Designing a minibinder against glutaredoxin-1

The binder covers a surface of glutaredoxin-1, here from a protostome, made up of the helix and loop bearing its active-site cysteines, a neighbouring loop, and the acidic start of another helix. The binder is a helical protein of 70 residues. All structures and changes in binding described here come from computation, not measurement.

Target sequence: MNSKAFVDGLIKSNKVVVFSKSYCPYCHKAKAALETQNLKPGAMEWLEIENRPDCNEIQDYLQSITGGRSVPRVFINQKFFGGGDDTAAAAKNGKLAQLLKEAGAV

Starting binder sequence: DEVDRFWKELLRMAMAGDPKGLKKLAREITRKFGEMERKVRGDPKKRARVLDLMKKMKDIMLTRAEEAAR

Here is the predicted structure of the unmutated complex.
Amino acid sequence: MNSKAFVDGLIKSNKVVVFSKSYCPYCHKAKAALETQNLKPGAMEWLEIENRPDCNEIQDYLQSITGGRSVPRVFINQKFFGGGDDTAAAAKNGKLAQLLKEAGAV
Amino acid sequence: DEVDRFWKELLRMAMAGDPKGLKKLAREITRKFGEMERKVRGDPKKRARVLDLMKKMKDIMLTRAEEAAR
């Protein structure tokens, strides 16, 4: 399965998807923000990519569809939402709660 | 241990600085890695750990630059 099909499949099949690296503080920031939101069990797919053989290919594809290759890349309701700072800001201003409700994730 | 404490301090430094000074911050971080690499050069396990952390810090600094550009 190529990286396009893999990434697109995750985004289509899950209400929230986060592409992450376990050592990255921005990914920790996004995770903390999402964890304030009382997500339904199974609503979020959280993928750590740093040890995958296809890590670079996944990041290249993410760059092509989002405009950035860095992690985190957060998708809600099949749409790119943002990175770590975006997600933290949205938790504070109520937009994250709104989007998660619209997705059926809460 | 000393490498773990070094990493923790460097992470804090990398996340705290003014976004306008990212090039200067990156040079300072590179200098500190050089100092630690010299300190542990006689310990192959610690040296390998430091080199791995350098790769991770480079990725973090690139991520920070991308986040700041939004």

In the starting model, Leu11 and Met15 of the binder's first helix lie against target Pro25, with Met15 also reaching Tyr26. The third helix runs from target Lys21 and Tyr23, past Tyr26 and Ser70, to Asp85, and the binder's last residue, Arg70, pairs with target Asp86. Each variant is compared with the parent sequence, meaning the best design so far. Substitutions always refer to the binder.

The variant bearing p.Arg31Lys and p.Thr63Asp is predicted to stick to the target less well than the parent sequence. Position 31, on the second helix, has no lasting target contact in either form. Thr63 rests against target Tyr26 and Ser70, whereas Asp63 leaves Tyr26 and hydrogen-bonds to the backbone of target Val71. Binder Arg64 gains a hydrogen bond to Tyr26, but Glu67 trades that ring and the backbone of target Gly84 and Asp85 for Ser70 and Arg73. The new polar contacts apparently do not repay those lost.

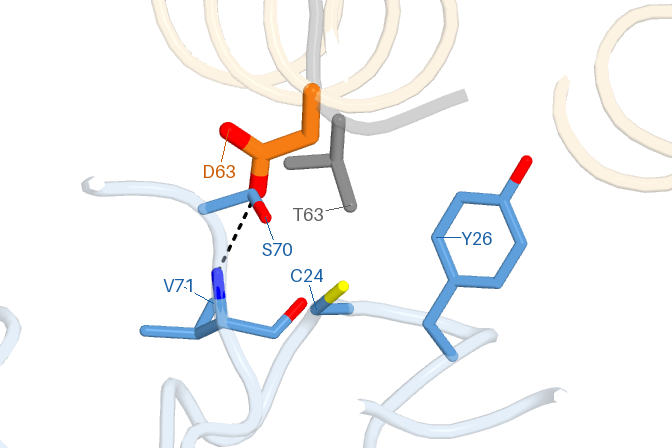
Close-up of p.Thr63Asp near target Tyr26, Ser70 and Val71, with the old side chain gray, the new one orange and target residues blue. Here and below, any dashes link polar atoms that lie close in one sampled model; the text goes by what most predictions agree on, which may be fewer bonds.

With p.Arg64Leu and p.Glu67Leu, affinity will probably fall sharply. In the parent, both third-helix residues touch target Tyr26, and Glu67 hydrogen-bonds to the backbone of target Gly84 and Asp85. Leucine cannot make those bonds, a plausible cost, but the variant has no reliable placement on the target from which to read new contacts.

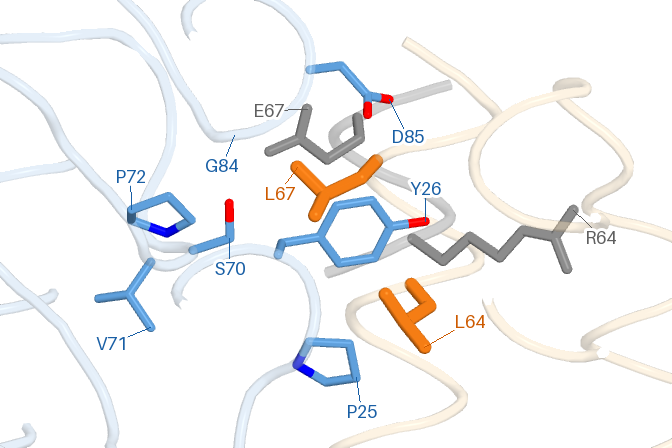
p.Arg64Leu and p.Glu67Leu laid onto the parent's pose, near target Tyr26, Gly84 and Asp85.

The pairing of p.Met15Glu and p.Lys56Arg greatly weakens predicted affinity. Met15 normally covers target Pro25 and Tyr26, and Lys56, on the third helix, lies along target Tyr23. The modelled complex becomes uncertain. Putting a charge against the proline and tyrosine rings may be costly, though the bulkier arginine could also contribute.

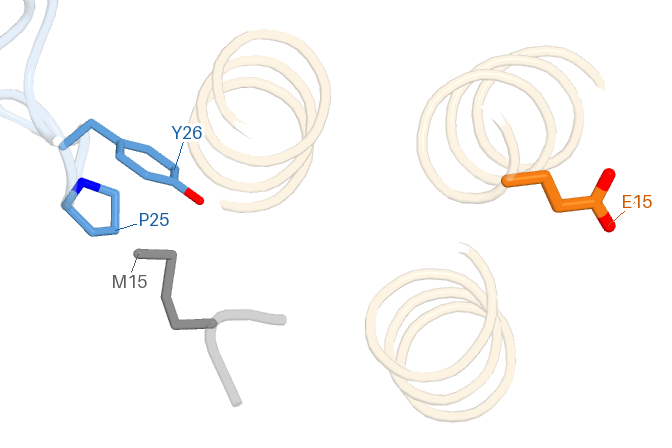
p.Met15Glu laid onto the parent's pose, beside target Pro25 and Tyr26.

Carrying p.Ile60Arg and p.Arg64Leu, the design is probably a far weaker binder than the parent sequence. Ile60 sits against target Tyr23 and Pro25, a largely nonpolar spot that should suit a long, charged side chain poorly. No dependable binding mode emerges, and its effect cannot be separated from that of leucine beside target Tyr26.

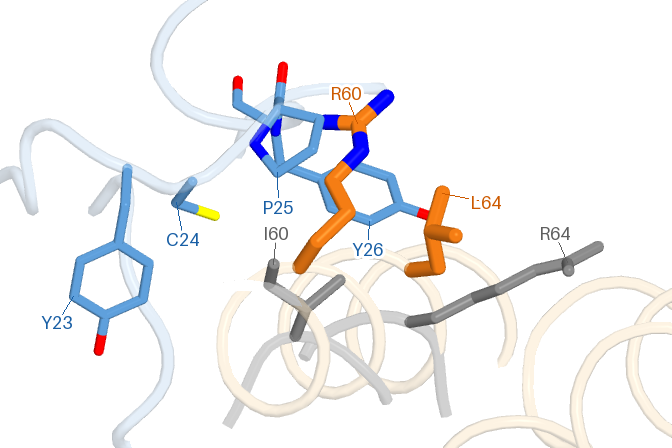
p.Ile60Arg and p.Arg64Leu laid onto the parent's pose, near target Tyr23, Pro25 and Tyr26.

Under p.Leu11Arg and p.Asp59Arg, the interface is expected to become much weaker. Leu11 offers a nonpolar surface to target Pro25, while Asp59 forms a salt bridge with target Lys21 and a hydrogen bond with Tyr23. The variant's position is unresolved, but reversing the charge at 59 would presumably turn attraction to Lys21 into repulsion.

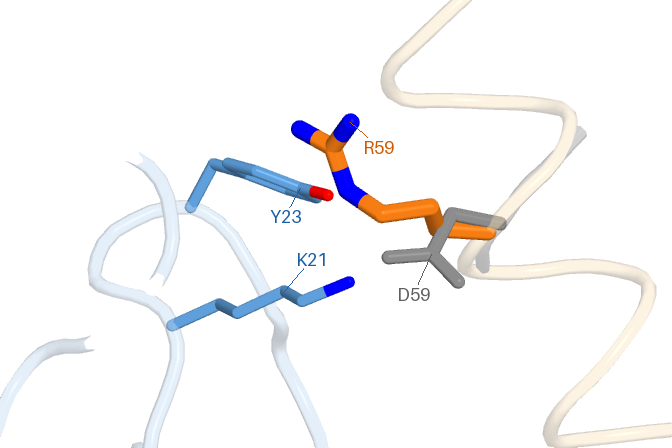
p.Asp59Arg laid onto the parent's pose, beside target Lys21 and Tyr23.

Together, p.Ile60Met and p.Arg64Lys make a strongly affinity-reducing change in the prediction. Both are conservative: methionine stays nonpolar where Ile60 meets target Tyr23 and Pro25, and lysine stays positive where Arg64 meets Tyr26. Even so, the binder finds no trustworthy placement. Shape may matter as much as chemical class, although the contacts do not explain the size of the loss.

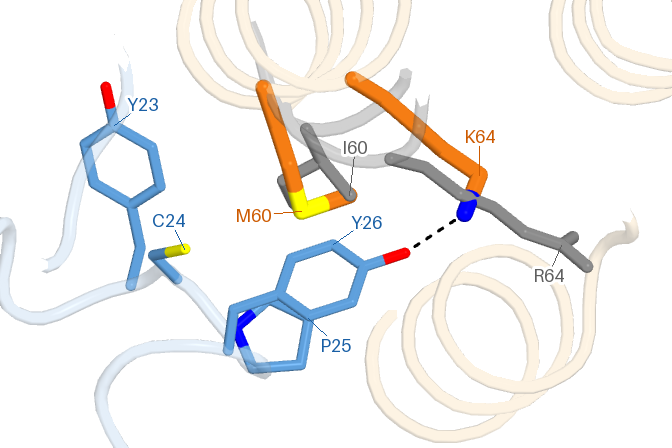
p.Ile60Met and p.Arg64Lys with target Tyr23, Cys24, Pro25 and Tyr26.

The binder bearing p.Thr63His and p.Glu66Arg is predicted to hold the target far less well than the parent sequence. Glu66 hydrogen-bonds to the backbone of target Arg69 and Ser70 and to the Ser70 side chain, and forms a salt bridge with Arg73. Arginine is a poor substitute for this acceptor, and histidine may crowd the space between target Tyr26 and Ser70. These are inferences from the parent, since the variant's arrangement is uncertain.

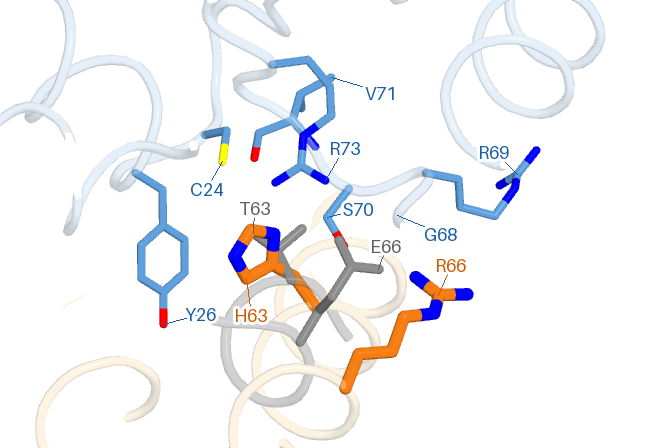
p.Thr63His and p.Glu66Arg near target Tyr26, Arg69, Ser70 and Arg73.

Given p.Leu10Ala and p.Arg64Ala, affinity will probably increase. Position 10, on the first helix, makes no lasting target contact before or after. Ala64 still touches target Tyr26, so that contact does not need a long side chain. Alanine favors helices and has no flexible chain to immobilize on binding, which may help, but neither substitution is tested alone. This variant becomes the parent sequence.

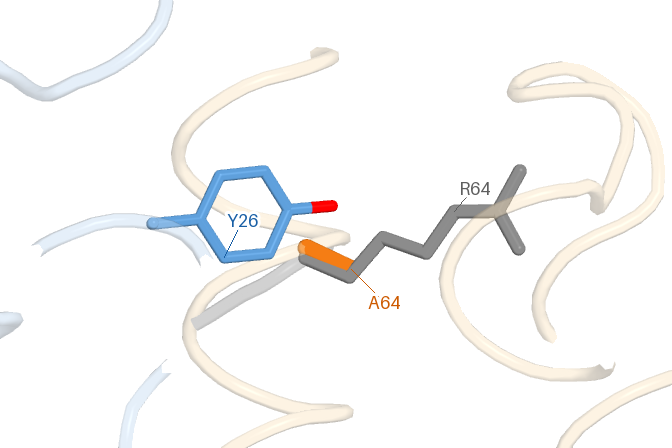
p.Arg64Ala beside target Tyr26.

Combining p.Met15Leu with p.Glu67Arg markedly weakens computed affinity. Leu15 keeps methionine's contacts with target Pro25 and Tyr26. Arg67 gains a salt bridge to target Asp85 and a hydrogen bond to Tyr26, but gives up the backbone bonds to Gly84 and Asp85 and approaches the positive Lys29. Binder Ala64 also loses Tyr26, and Glu66 no longer nestles against target Ser70. Backbone amides at the start of a helix welcome a carboxylate, which may outweigh matching the charge of Asp85.

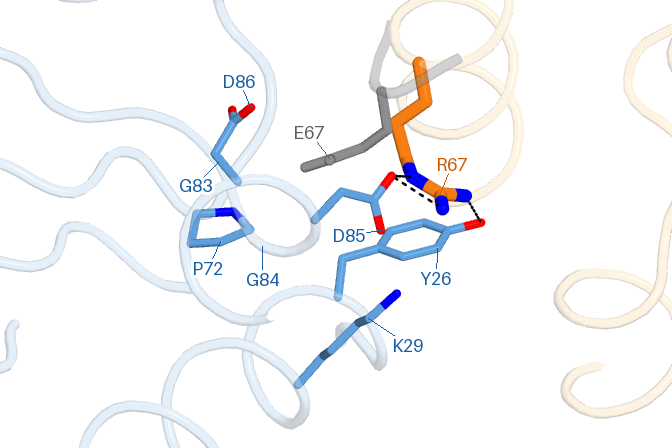
p.Glu67Arg near target Tyr26, Lys29, Gly84 and Asp85.

Carrying p.Ile60Val and p.Thr63Ser, the design probably binds about as well as the parent sequence. Val60 keeps target Pro25 but loses Tyr23. Ser63 keeps target Tyr26 and exchanges its contact with Ser70 for a hydrogen bond to the Val71 backbone. Binder Asp59 and Leu62 settle against target Lys21 and Ser70, respectively, perhaps offsetting the losses. The parent sequence is retained.

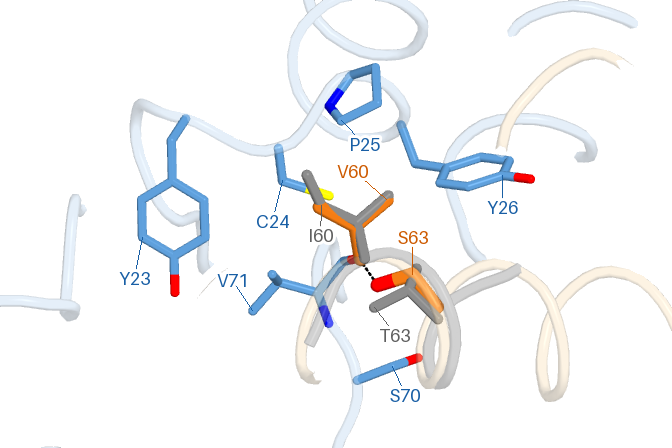
p.Ile60Val and p.Thr63Ser near target Tyr23, Pro25, Tyr26, Ser70 and Val71.

Under p.Ala64Leu and p.Glu66Asp, the modelled interface becomes much weaker, with no well-defined complex. Aspartate keeps the charge of Glu66 but is a carbon shorter, so it may fall short of the target backbone at Arg69 and Ser70. Leucine meanwhile adds bulk where alanine already reaches target Tyr26.

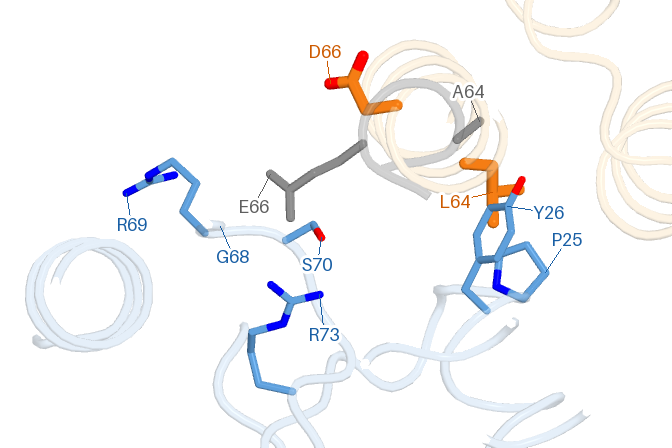
p.Ala64Leu and p.Glu66Asp laid onto the parent's pose, near target Tyr26, Arg69, Ser70 and Arg73.

The variant with p.Leu11Asn and p.Ala14Val is predicted to enhance affinity. Asn11 preserves leucine's contact with target Pro25 and adds a hydrogen bond to His28. Ala14 has no lasting target contact, but Val14 fits against Pro25, Tyr26 and Lys29 and hydrogen-bonds to Lys29 through its backbone. Binder Trp7 now meets target Tyr23 and Pro25, while Met15 moves from Pro25 and Tyr26 to Lys29. The gain plausibly reflects this broader engagement of the first helix. Both substitutions pass into the new parent sequence.

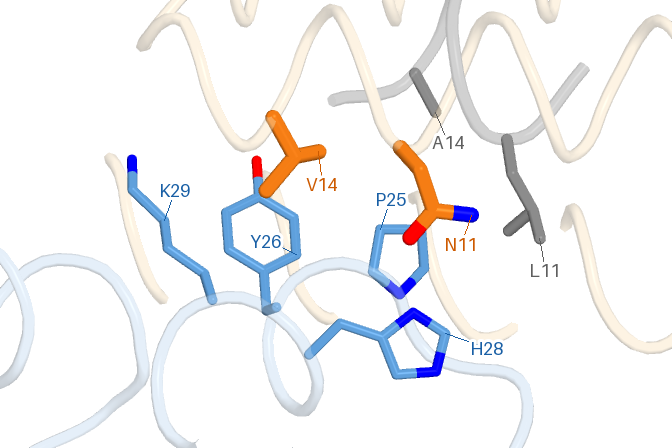
p.Leu11Asn and p.Ala14Val near target Pro25, Tyr26, His28 and Lys29, with the old binder laid onto the new pose.

The binder bearing p.Lys56Leu and p.Ala64Tyr is expected to stick far less well than the parent sequence, and cannot be placed with confidence. A tyrosine ring may not fit where Ala64 meets target Tyr26. Leucine also replaces the long, flexible lysine lying along target Tyr23, so either could be responsible.

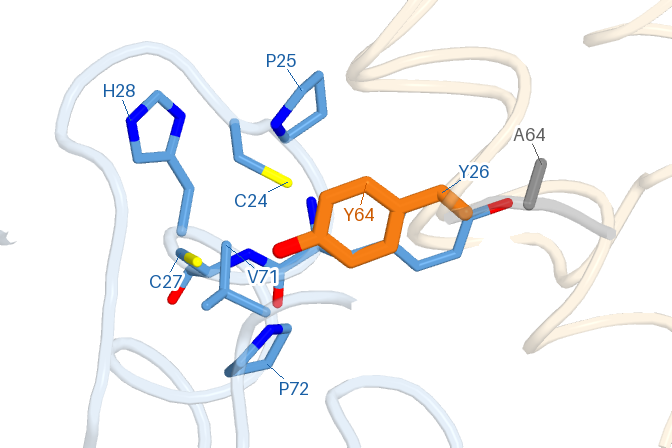
p.Ala64Tyr laid onto the parent's pose, near target Pro25, Tyr26, Val71 and Pro72.

With p.Trp7Phe and p.Ala10Tyr, affinity will probably drop steeply. The smaller Phe7 loses tryptophan's hold on target Tyr23 and Pro25. Tyr10 leans on Pro25, which Ala10 only grazes, but binder Val14 loses target Lys29 and Ile60 loses the parent's contact with target Cys24. A ring at 10 seems unable to stand in for the broad indole at 7, and may itself disturb the fit.

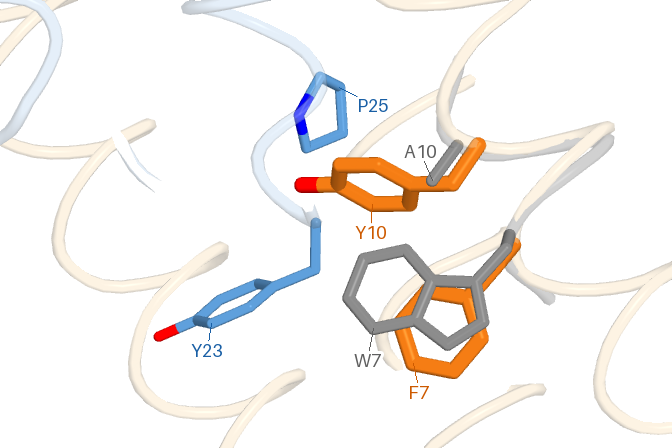
p.Trp7Phe and p.Ala10Tyr beside target Tyr23 and Pro25.

Introducing p.Lys56Glu and p.Glu67Asp greatly weakens predicted affinity and leaves the binding mode in doubt. The first reverses the charge next to target Tyr23, close to the binder's own Asp59. The second shortens the side chain that reaches the backbone of target Gly84 and Asp85, probably putting those hydrogen bonds at risk.

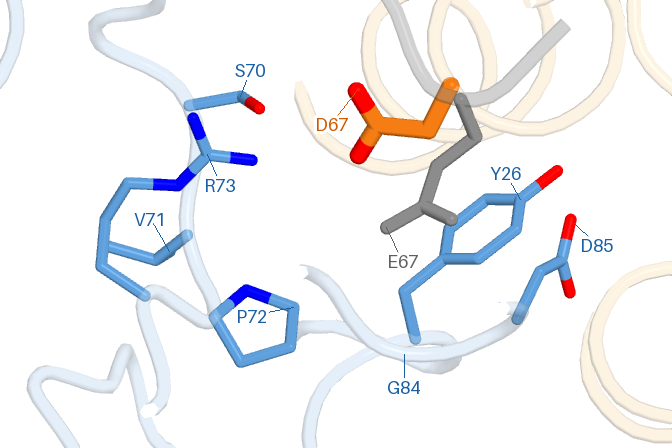
p.Glu67Asp laid onto the parent's pose, near target Tyr26, Gly84 and Asp85.

Carrying p.Lys56His and p.Arg70Ser, the design is probably a much weaker binder than the parent sequence. Serine cannot reproduce the salt bridge from Arg70 to target Asp86, and histidine may not lie along target Tyr23 as lysine does. With both ends of this stretch altered, no credible complex is found to tell the effects apart.

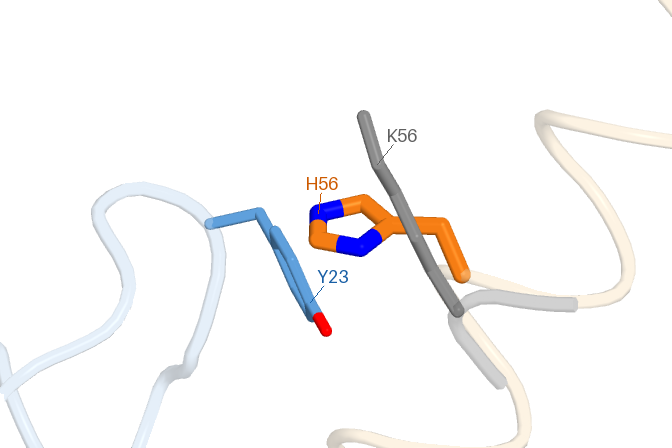
p.Lys56His laid onto the parent's pose, beside target Tyr23.

Under p.Ala10Pro and p.Met15Ile, the interface is predicted to become far weaker. Pro10 loses alanine's glancing contact with target Pro25, Ile15 only brushes target Lys29 where methionine rests against it, and binder Trp7 comes away from Pro25. These changes are modest for so large a loss. Proline lacks the amide hydrogen needed within a helix, so distortion of the first helix is a likely contributor.

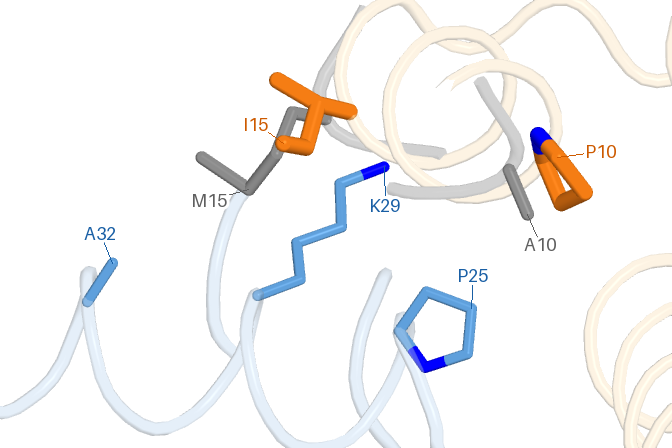
p.Ala10Pro and p.Met15Ile near target Pro25, Lys29 and Ala32.

The p.Asp59Val and p.Glu67Asp variant is computed to reduce affinity severely. Val59 touches target Tyr23 but forfeits the hydrogen bond to it and the salt bridge with Lys21. Asp67 loses the backbone bonds to target Gly84 and Asp85 and the contacts with Tyr26 and Gly83, yet stays near the negative Asp85. It thus appears to keep glutamate's drawback without its benefits. Binder Val14 also loses target Lys29, and Ile60 loses Tyr23 and Cys24.

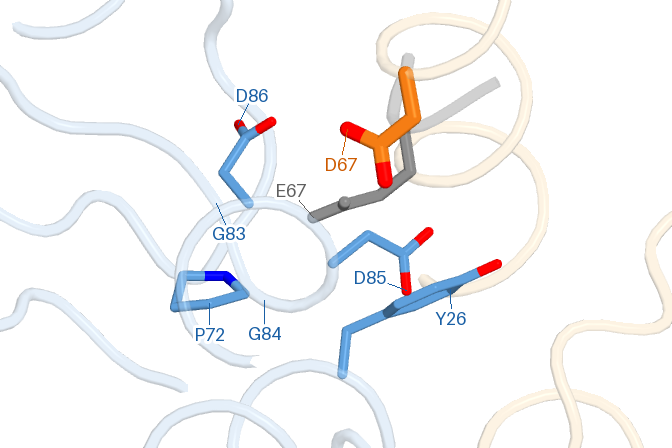
p.Glu67Asp near target Tyr26, Gly83, Gly84 and Asp85.

The best design overall carries p.Leu10Ala, p.Leu11Asn, p.Ala14Val and p.Arg64Ala. It is predicted to bind far better than the starting design, with a confidently modelled interface.

Final binder sequence: DEVDRFWKEANRMVMAGDPKGLKKLAREITRKFGEMERKVRGDPKKRARVLDLMKKMKDIMLTAAEEAAR

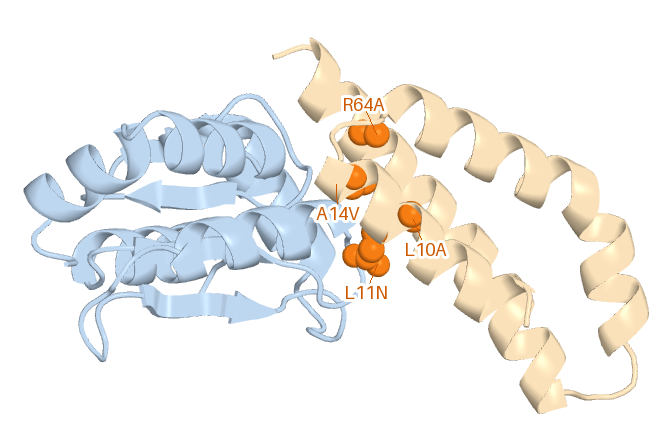
The whole final complex, with the target pale blue, the binder pale orange and side chains that differ from the start shown as orange spheres.

The predictions favor a binder that closely covers the target's Tyr23, Pro25 and Tyr26 from both its first and third helices. On the first, they favor tryptophan at 7, alanine at 10, asparagine at 11 to reach target His28, valine at 14, and methionine at 15 against target Lys29. On the third, they favor lysine at 56 along target Tyr23, a branched nonpolar residue at 60, a small hydroxyl-bearing one at 63, and alanine at 64 against target Tyr26. Valine at 60 with serine at 63 is tolerated.

Around this center, the predictions favor aspartate at 59 for target Lys21 and Tyr23, full-length glutamates at 66 and 67 for the target backbone at Arg69 and Ser70 and at Gly84 and Asp85, and arginine at 70 for target Asp86. They argue against shortening those glutamates, reversing the acidic positions, adding bulk at 64, placing charge at 60 or putting proline in the first helix. Because substitutions come in pairs, each preference for a single position remains an inference.